# A minibinder against a DUF771 domain-containing protein

The target is a DUF771 domain-containing protein from Metasolibacillus.

Target sequence: MFLVDFEGVEVFNKNDKKALRQYIESQIDKALLELGLWYIDIERMSKLTCMSKRFLEEEIVKDPRMRVIEIRKTDDGKRWWPYQEAFETMREITSKW

Starting minibinder sequence: SKSSIIQALISIVSYMINLLKSNPDLVERIREKAKHGDFPDVLKEEVVEEVAKREGKDSVATQVVELLLLVRFHPEDADEYLDQILRILANN

This is the structural model for those sequences.
Amino acid sequence: MFLVDFEGVEVFNKNDKKALRQYIESQIDKALLELGLWYIDIERMSKLTCMSKRFLEEEIVKDPRMRVIEIRKTDDGKRWWPYQEAFETMREITSKW
Amino acid sequence: SKSSIIQALISIVSYMINLLKSNPDLVERIREKAKHGDFPDVLKEEVVEEVAKREGKDSVATQVVELLLLVRFHPEDADEYLDQILRILANN
Repeated sequence: MFLVDFEGVEVFNKNDKKALRQYIESQIDKALLELGLWYIDIERMSKLTCMSKRFLEEEIVKDPRMRVIEIRKTDDGKRWWPYQEAFETMREITSKW
Repeated sequence: SKSSIIQALISIVSYMINLLKSNPDLVERIREKAKHGDFPDVLKEEVVEEVAKREGKDSVATQVVELLLLVRFHPEDADEYLDQILRILANN
């Protein structure tokens, strides 16, 4: 009998859980943006810009100006960019397009 | 109840956010460490440590805050972490 898990999980359907995940994500991201702590990965950059990950890889993140602000723990680690600098830099890169 | 679980979730999310907004030393430590590390790990480690200091390592608040950050930064496993949050809140 999984009364505790059953009650906690089964009371919340798929739509409820989707809404809760969206709430959690939006509240955390809003706070990080307000505090100047929003670091974005390629997936988030794609969502925010409406550019595909392939386009970003080919046209944006290889640019030396983006490479300079890129953060990773190791040379083969996941890449992060500070949100404000990344968007300012993307504006510069795309200014003559 | 569903309503009380949702209210508890909102309360802990608000607690975590207010902790960051009211603690500029914590924010600055996160910002500095994020320049040289994996940002989600840095954020989680610093926030969870601060909550644990205030509420206790094994408190509901500490457990849920860690899971909230896992939900945000590990989307491939987020449903499992959310289920754990809901179970903890339903039991407390």

All structures and binding effects described here are model predictions, and none is an experimental measurement.

## The edges of the helical interface

Trial 1 makes Arg31Phe + Asp83Val, and predicted affinity holds steady against the starting design, which remains the running best. In the binder's second helix, Arg31 donates a hydrogen bond to the backbone of target Leu35. Phenylalanine cannot, but it keeps contact with target Leu37 and reaches target Tyr39. In the fifth helix, position 83 trades a salt bridge with target Lys17 for contact with target Leu3. The nonpolar gains may offset the polar losses.

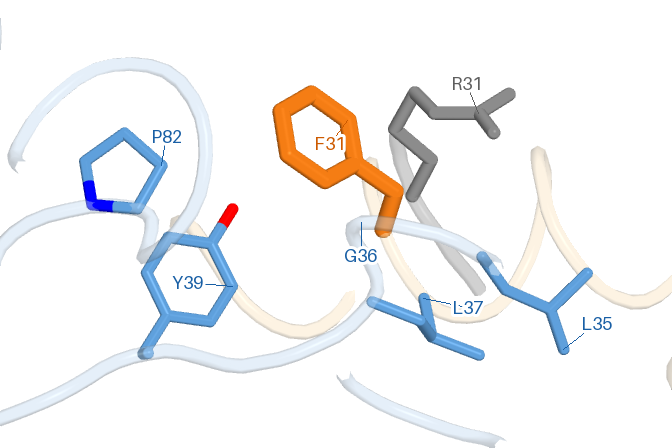
Arg31Phe near target Leu35, Gly36, Leu37 and Tyr39, with the old side chain in gray, the new one in orange and target residues in blue. Only one of the repeated predictions is pictured each time, with dashes for its possible hydrogen bonds; the text follows the consensus of the predictions, so the two can differ.

In trial 2, Lys21Arg + Leu68Lys is predicted to destabilize the complex and is dropped. Arginine preserves the first helix's salt bridge to target Glu34. Lys68, in the fourth helix, still meets target Ile24, but binder Val71 loses that contact. A charge placed against a hydrophobic side chain is costly to strip of water, making Lys68 the likelier cause, though it is not tested alone.

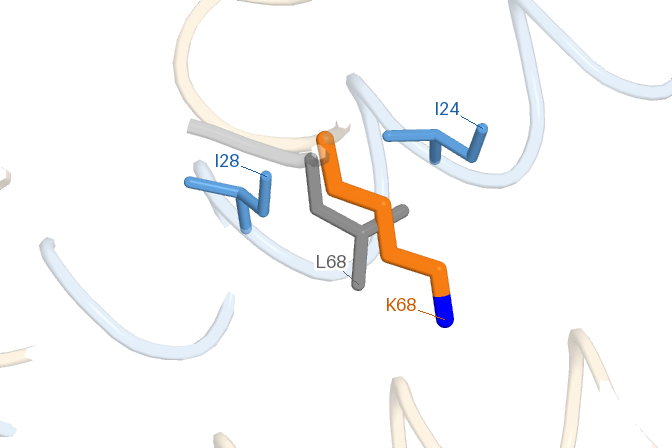
Leu68Lys beside target Ile24 and Ile28.

Lys21Phe, in trial 3, leaves predicted affinity about the same and is not kept. The salt bridge to target Glu34 disappears, and the ring lies against target Ala31, Glu34 and Leu35. This edge apparently accepts nonpolar contact in place of an ion pair.

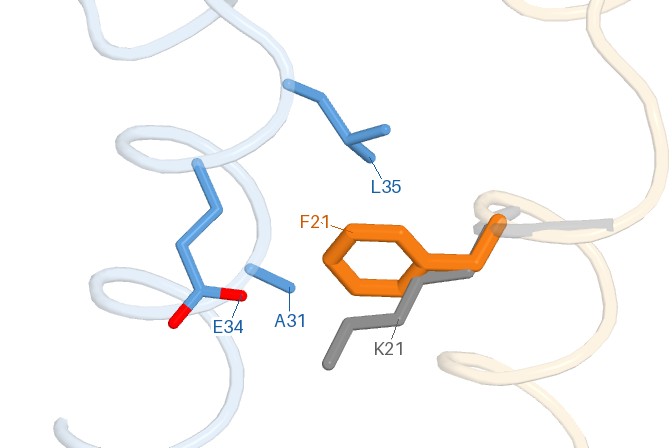
Lys21Phe with target Ala31, Glu34 and Leu35.

## Around target Trp80

Trial 4, Asp38Asn + Phe39Val, is expected neither to help nor to hurt. The binder's loop residue Asp38 accepts a hydrogen bond from target Trp80, whereas asparagine finds no lasting partner. Phe39, in the third helix, touches target Leu32, Leu37, Tyr39 and Trp80, and the smaller valine retains only the tyrosine. The contacts do not explain why these losses cost so little.

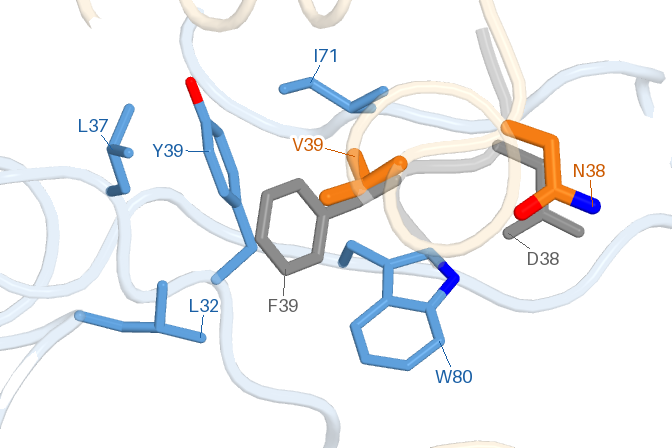
Asp38Asn + Phe39Val among target Leu32, Leu37, Tyr39, Ile71 and Trp80.

With Phe39His + Arg87Lys in trial 5, predicted affinity again stays level. The more polar histidine ring keeps only target Trp80, while Lys87 in the fifth helix picks up target Val9. Phenylalanine's broad contact seems dispensable, and neither this pair nor the previous one is kept.

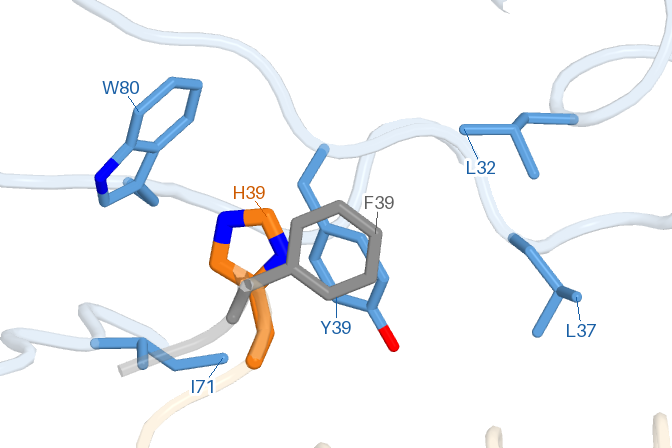
Phe39His among target Leu32, Leu37, Tyr39, Ile71 and Trp80.

Trial 6 introduces Asp38Trp, with no appreciable effect on predicted affinity. The hydrogen bond to target Trp80 gives way to contact between the tryptophans, while binder Phe39 loses touch with Trp80. One aromatic partner may simply replace another, and Asp38 stays.

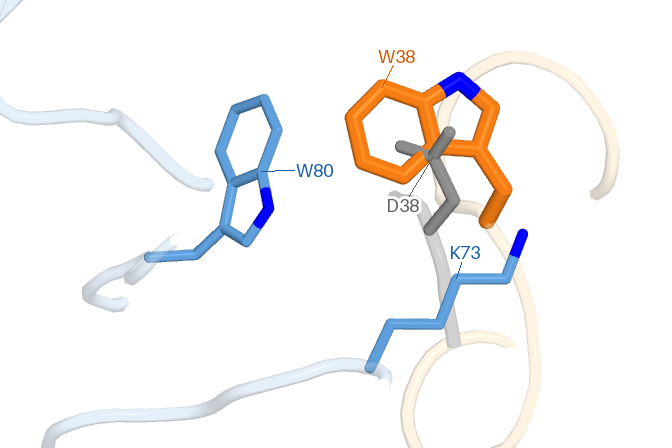
Asp38Trp near target Lys73 and Trp80.

## Along the first and fifth helices

Leu9Ile, in trial 7, is predicted to leave the complex about as stable as before and is set aside. Isoleucine keeps the first helix's contact with target Leu20 and adds target Ile24. Binder Leu9 also reaches Ile24 in the preceding trials, so the different branching probably offers little that is new.

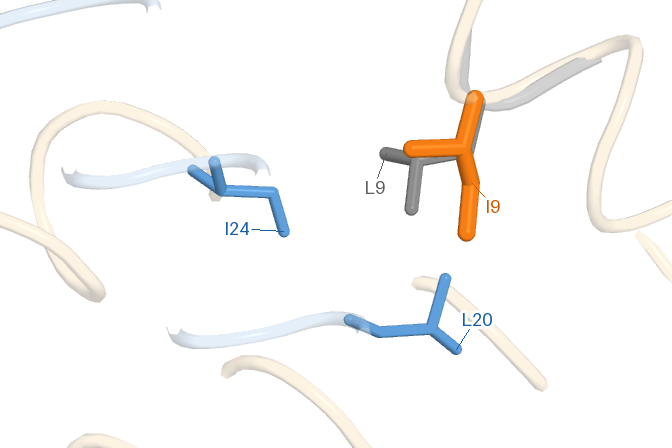
Leu9Ile against target Leu20 and Ile24.

In trial 8, Asn91Tyr makes no real difference to predicted affinity. Asn91, near the end of the fifth helix, has no persistent target partner, and tyrosine only grazes target Glu7. The ring presumably finds too little surface to bury. The starting design is still the running best.

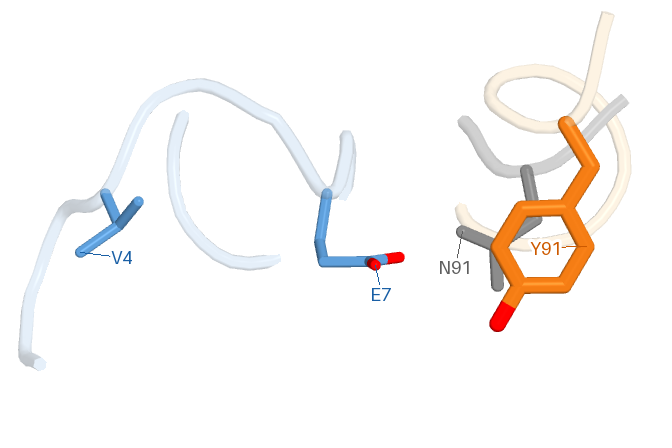
Asn91Tyr near target Val4 and Glu7.

## Target residues 35–39 and the Val9 flank

Trial 9 makes Phe39Tyr, and predicted affinity rises. The ring stays against target Tyr39 and Trp80, giving up the nearby leucines, and binder Asp38 loses its hydrogen bond. In return, the new tyrosine hydrogen-bonds to the backbone of target Leu37. Phenylalanine, valine and histidine all lack this bond, which suggests that the gain comes from a hydroxyl held in the right place by an aromatic ring. This design becomes the running best.

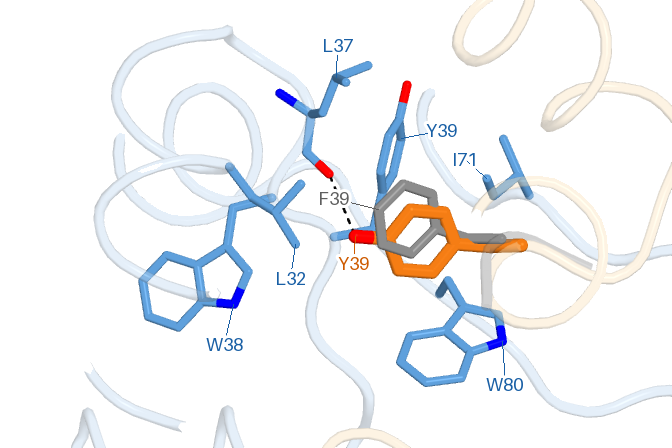
Phe39Tyr with target Leu32, Leu37, Trp38, Tyr39, Ile71 and Trp80.

Arg87Gln, in trial 10, is expected to have little effect and is not adopted. In the running best, binder Arg87 rests against target Glu7 and Val9, and the shorter, neutral glutamine holds on to neither. These peripheral contacts seem to contribute little.

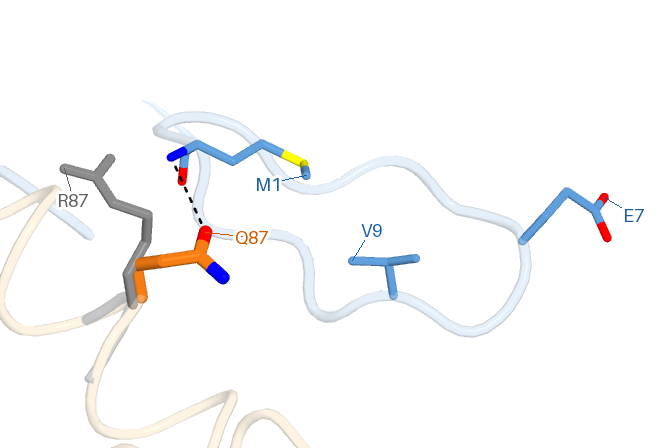
Arg87Gln near target Met1, Glu7 and Val9.

In trial 11, Arg31Lys is predicted to stabilize the complex, and it joins Phe39Tyr in the running best. Lysine lacks arginine's hydrogen bond to the target Leu35 backbone in this model, but lies along target Gly36 as well as Leu37. Binder Asp38 also regains its bond to target Trp80. A slimmer side chain may fit this loop more closely than arginine or phenylalanine, although the contacts do not settle the matter.

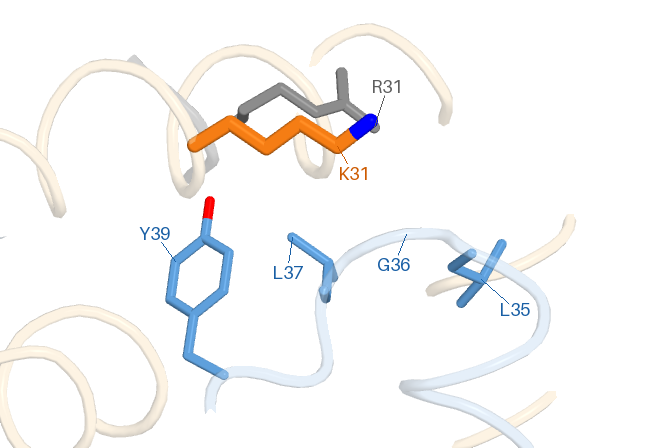
Arg31Lys beside target Leu35, Gly36, Leu37 and Tyr39.

## The binder's loop and the face around target Leu20

Trial 12 combines Gly37Ser + Leu82Met, and predicted affinity falls sharply. The binder's loop residue Gly37 skims target Arg72 and Lys73, while serine makes no sustained contact. In the fifth helix, Met82 keeps target Leu20, loses Lys17 and extends to Arg21 and Ile24. Glycine may permit a loop shape that serine strains, or methionine may fit poorly against the target helix. The trial cannot separate these possibilities, and both mutations are discarded.

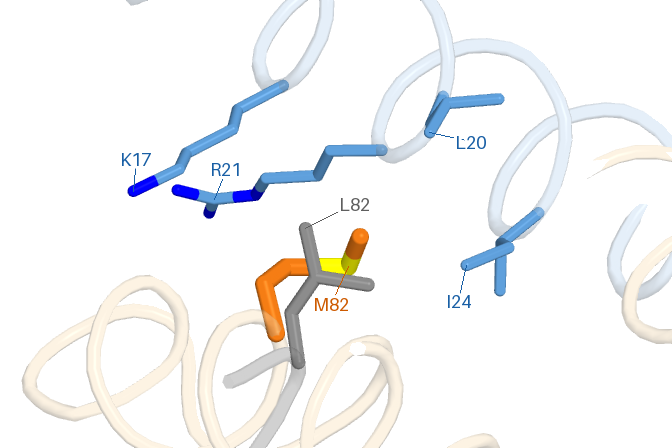
Leu82Met with target Lys17, Leu20, Arg21 and Ile24.

Gly37Glu + Val71Leu, in trial 13, is expected to hurt and is also discarded. Glu37 only brushes target Lys73, forming no salt bridge despite the opposite charges. In the fourth helix, Leu71 presses on target Ile24 and Glu25, which valine touches only lightly. This pair and the previous one both remove Gly37, hinting that the loop needs glycine, but crowding by leucine is also possible.

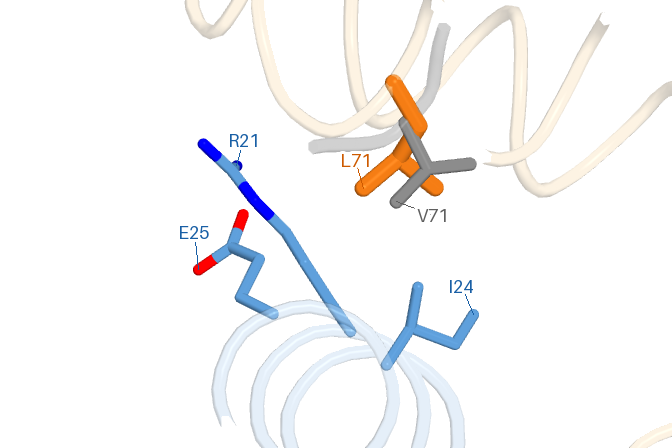
Val71Leu against target Arg21, Ile24 and Glu25.

With Ala34Val + Leu86Phe in trial 14, predicted affinity rises, and both mutations enter the running best. In the second helix, Ala34 scarcely reaches target Ile71, whereas valine settles against target Ile71 and Tyr39. Binder Tyr39 gains a hydrogen bond to the backbone of target Tyr39. In the fifth helix, Phe86 keeps leucine's contacts with target Phe12 and Leu20 and adds Lys17, though binder Leu9 and Leu82 lose Leu20. Larger hydrophobic side chains plausibly fill spare room, but the benefit cannot be assigned to either one.

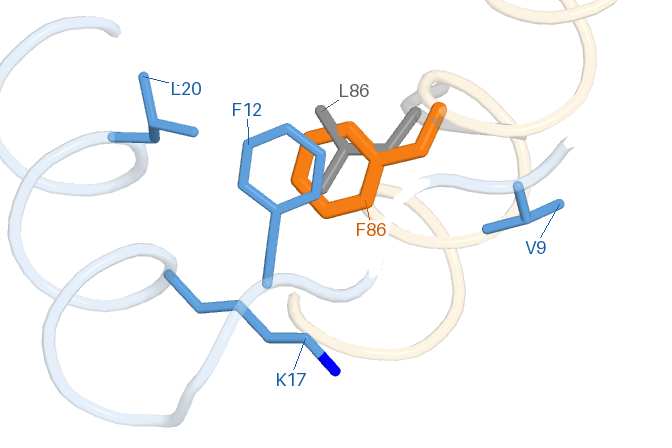
Leu86Phe with target Val9, Phe12, Lys17 and Leu20.

## Target residues 7–12 and the Glu34 edge

Trial 15, Arg87Asn, leaves predicted affinity essentially unchanged, so binder Arg87 stays. Its contact with target Val9 dwindles to a glancing one with asparagine. As with glutamine, a shorter neutral side chain seems to cost little here.

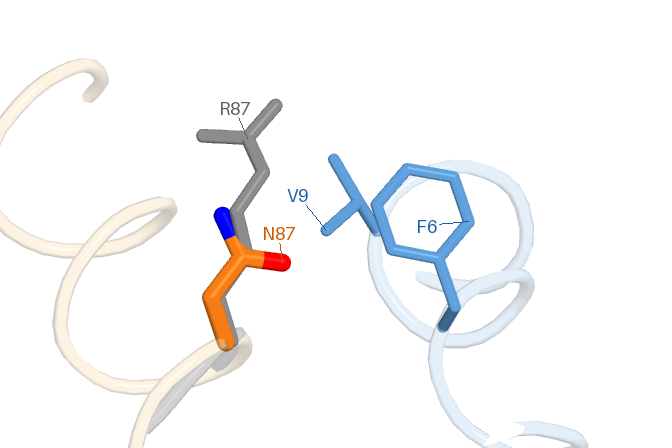
Arg87Asn near target Phe6 and Val9.

In trial 16, Ile17His is predicted neither to stabilize nor to destabilize the complex and is not retained. Ile17, in the first helix, lies against target Gln27 and Ala31. Histidine keeps Ala31 and hydrogen-bonds to target Glu34, but binder Lys21 loses its salt bridge to that glutamate. The new bond probably just substitutes for the old one.

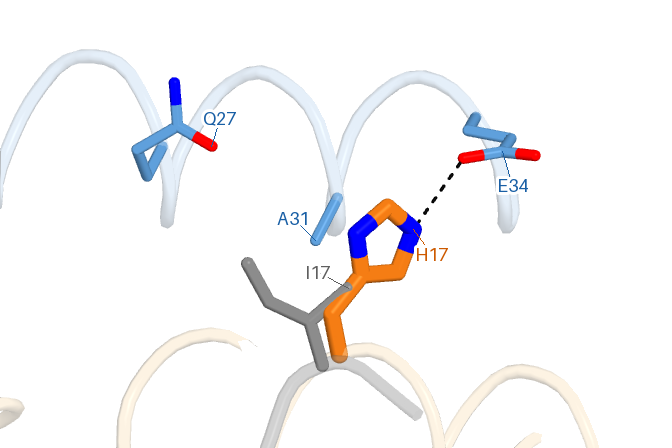
Ile17His with target Gln27, Ala31 and Glu34.

Predicted affinity hardly moves with Ile17Val + Lys21Phe in trial 17, and the running best stands. The shorter valine holds target Ala31 but loses Gln27. Phe21 again exchanges the salt bridge for contact with target Ala31, Glu34 and Leu35, supporting the view that this edge tolerates varied chemistry.

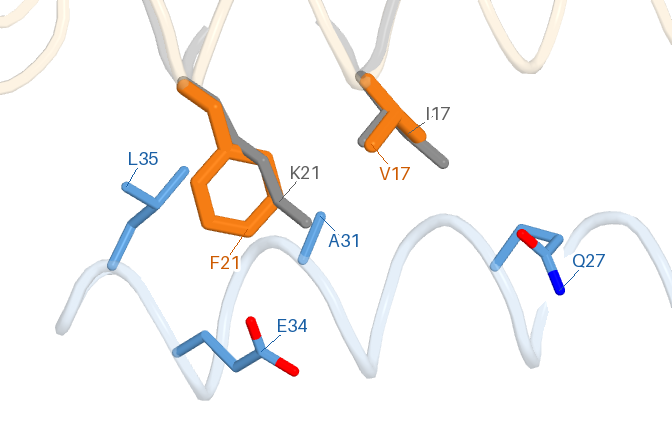
Ile17Val + Lys21Phe along target Gln27, Ala31, Glu34 and Leu35.

Asn91Leu, in trial 18, is expected to make no difference and is left out. Neither side chain engages the target consistently, so the added hydrophobicity apparently has nothing to work against.

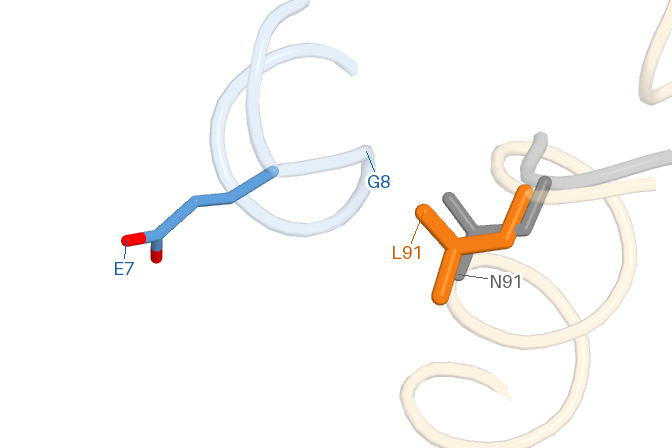
Asn91Leu near target Glu7 and Gly8.

Trial 19 makes Phe86Tyr, and predicted affinity stays about where it was. The ring keeps target Phe12 but leaves Lys17 and Leu20 for Glu10 and Val11, hydrogen-bonding to Glu10. Binder Lys2 meanwhile loses its own backbone hydrogen bond to Glu10. Here the hydroxyl seems to rearrange contacts without a net gain, and Phe86 stays.

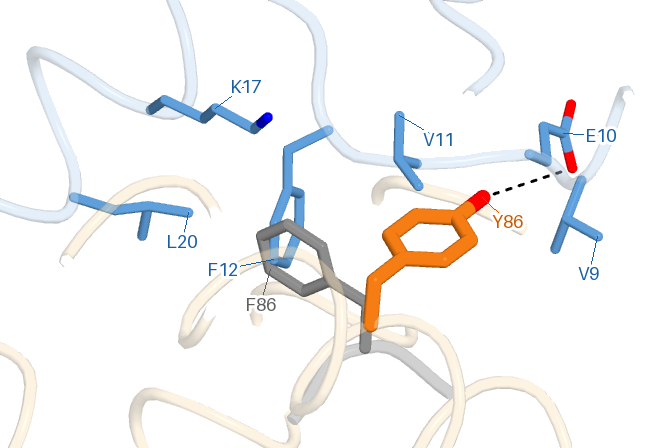
Phe86Tyr with target Val9, Glu10, Val11, Phe12, Lys17 and Leu20.

## The assembled interface

The overall best is the design from trial 14, carrying Arg31Lys + Ala34Val + Phe39Tyr + Leu86Phe. Its predicted affinity is far above that of the starting design, and its interface is modelled with confidence. In this model, binder Lys31 does hydrogen-bond to the backbone of target Leu35.

Final sequence: SKSSIIQALISIVSYMINLLKSNPDLVERIKEKVKHGDYPDVLKEEVVEEVAKREGKDSVATQVVELLLLVRFHPEDADEYLDQIFRILANN

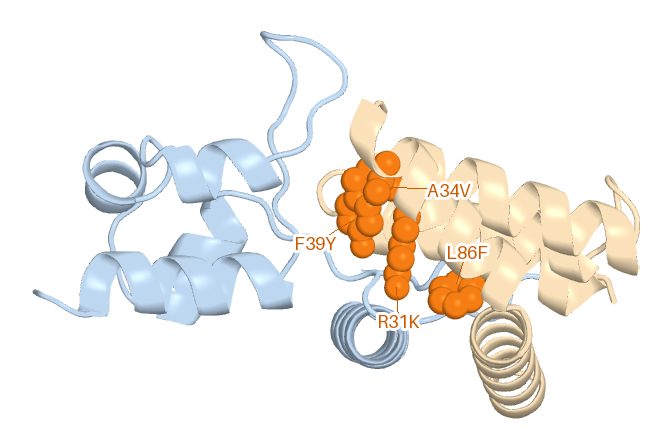
The whole final complex, with the target in pale blue, the binder in pale orange and the side chains that differ from the start as orange spheres.

The predictions favor a largely hydrophobic face along the target helix. Binder Leu9, Ile10 and Val13 cover target Tyr23, Met16 meets Ile28, and Leu68 and Val71 meet Ile24. Binder Ile5, Ile6 and Phe86 gather around target Phe12. Salt bridges border this face, joining binder Lys2, Arg72, Asp79 and Asp83 to target Asp16, Asp29, Arg21 and Lys17 respectively, though none is tested alone.

The clearest predicted gains lie at the target loop around Leu37. It favors tyrosine at binder position 39, where the hydroxyl can reach the backbone, and lysine at 31. Valine at 34 and phenylalanine at 86 are favored as a pair, and tyrosine serves about equally at 86. Binder positions 17, 21, 38, 87 and 91 tolerate the alternatives tried without profiting from them.

The predictions argue for keeping binder Gly37, Leu68, Val71 and Leu82, with the caveat that each is changed only in a pair. The changes to avoid are a charge against target Ile24, a side chain at binder position 37, and longer residues at 71 and 82.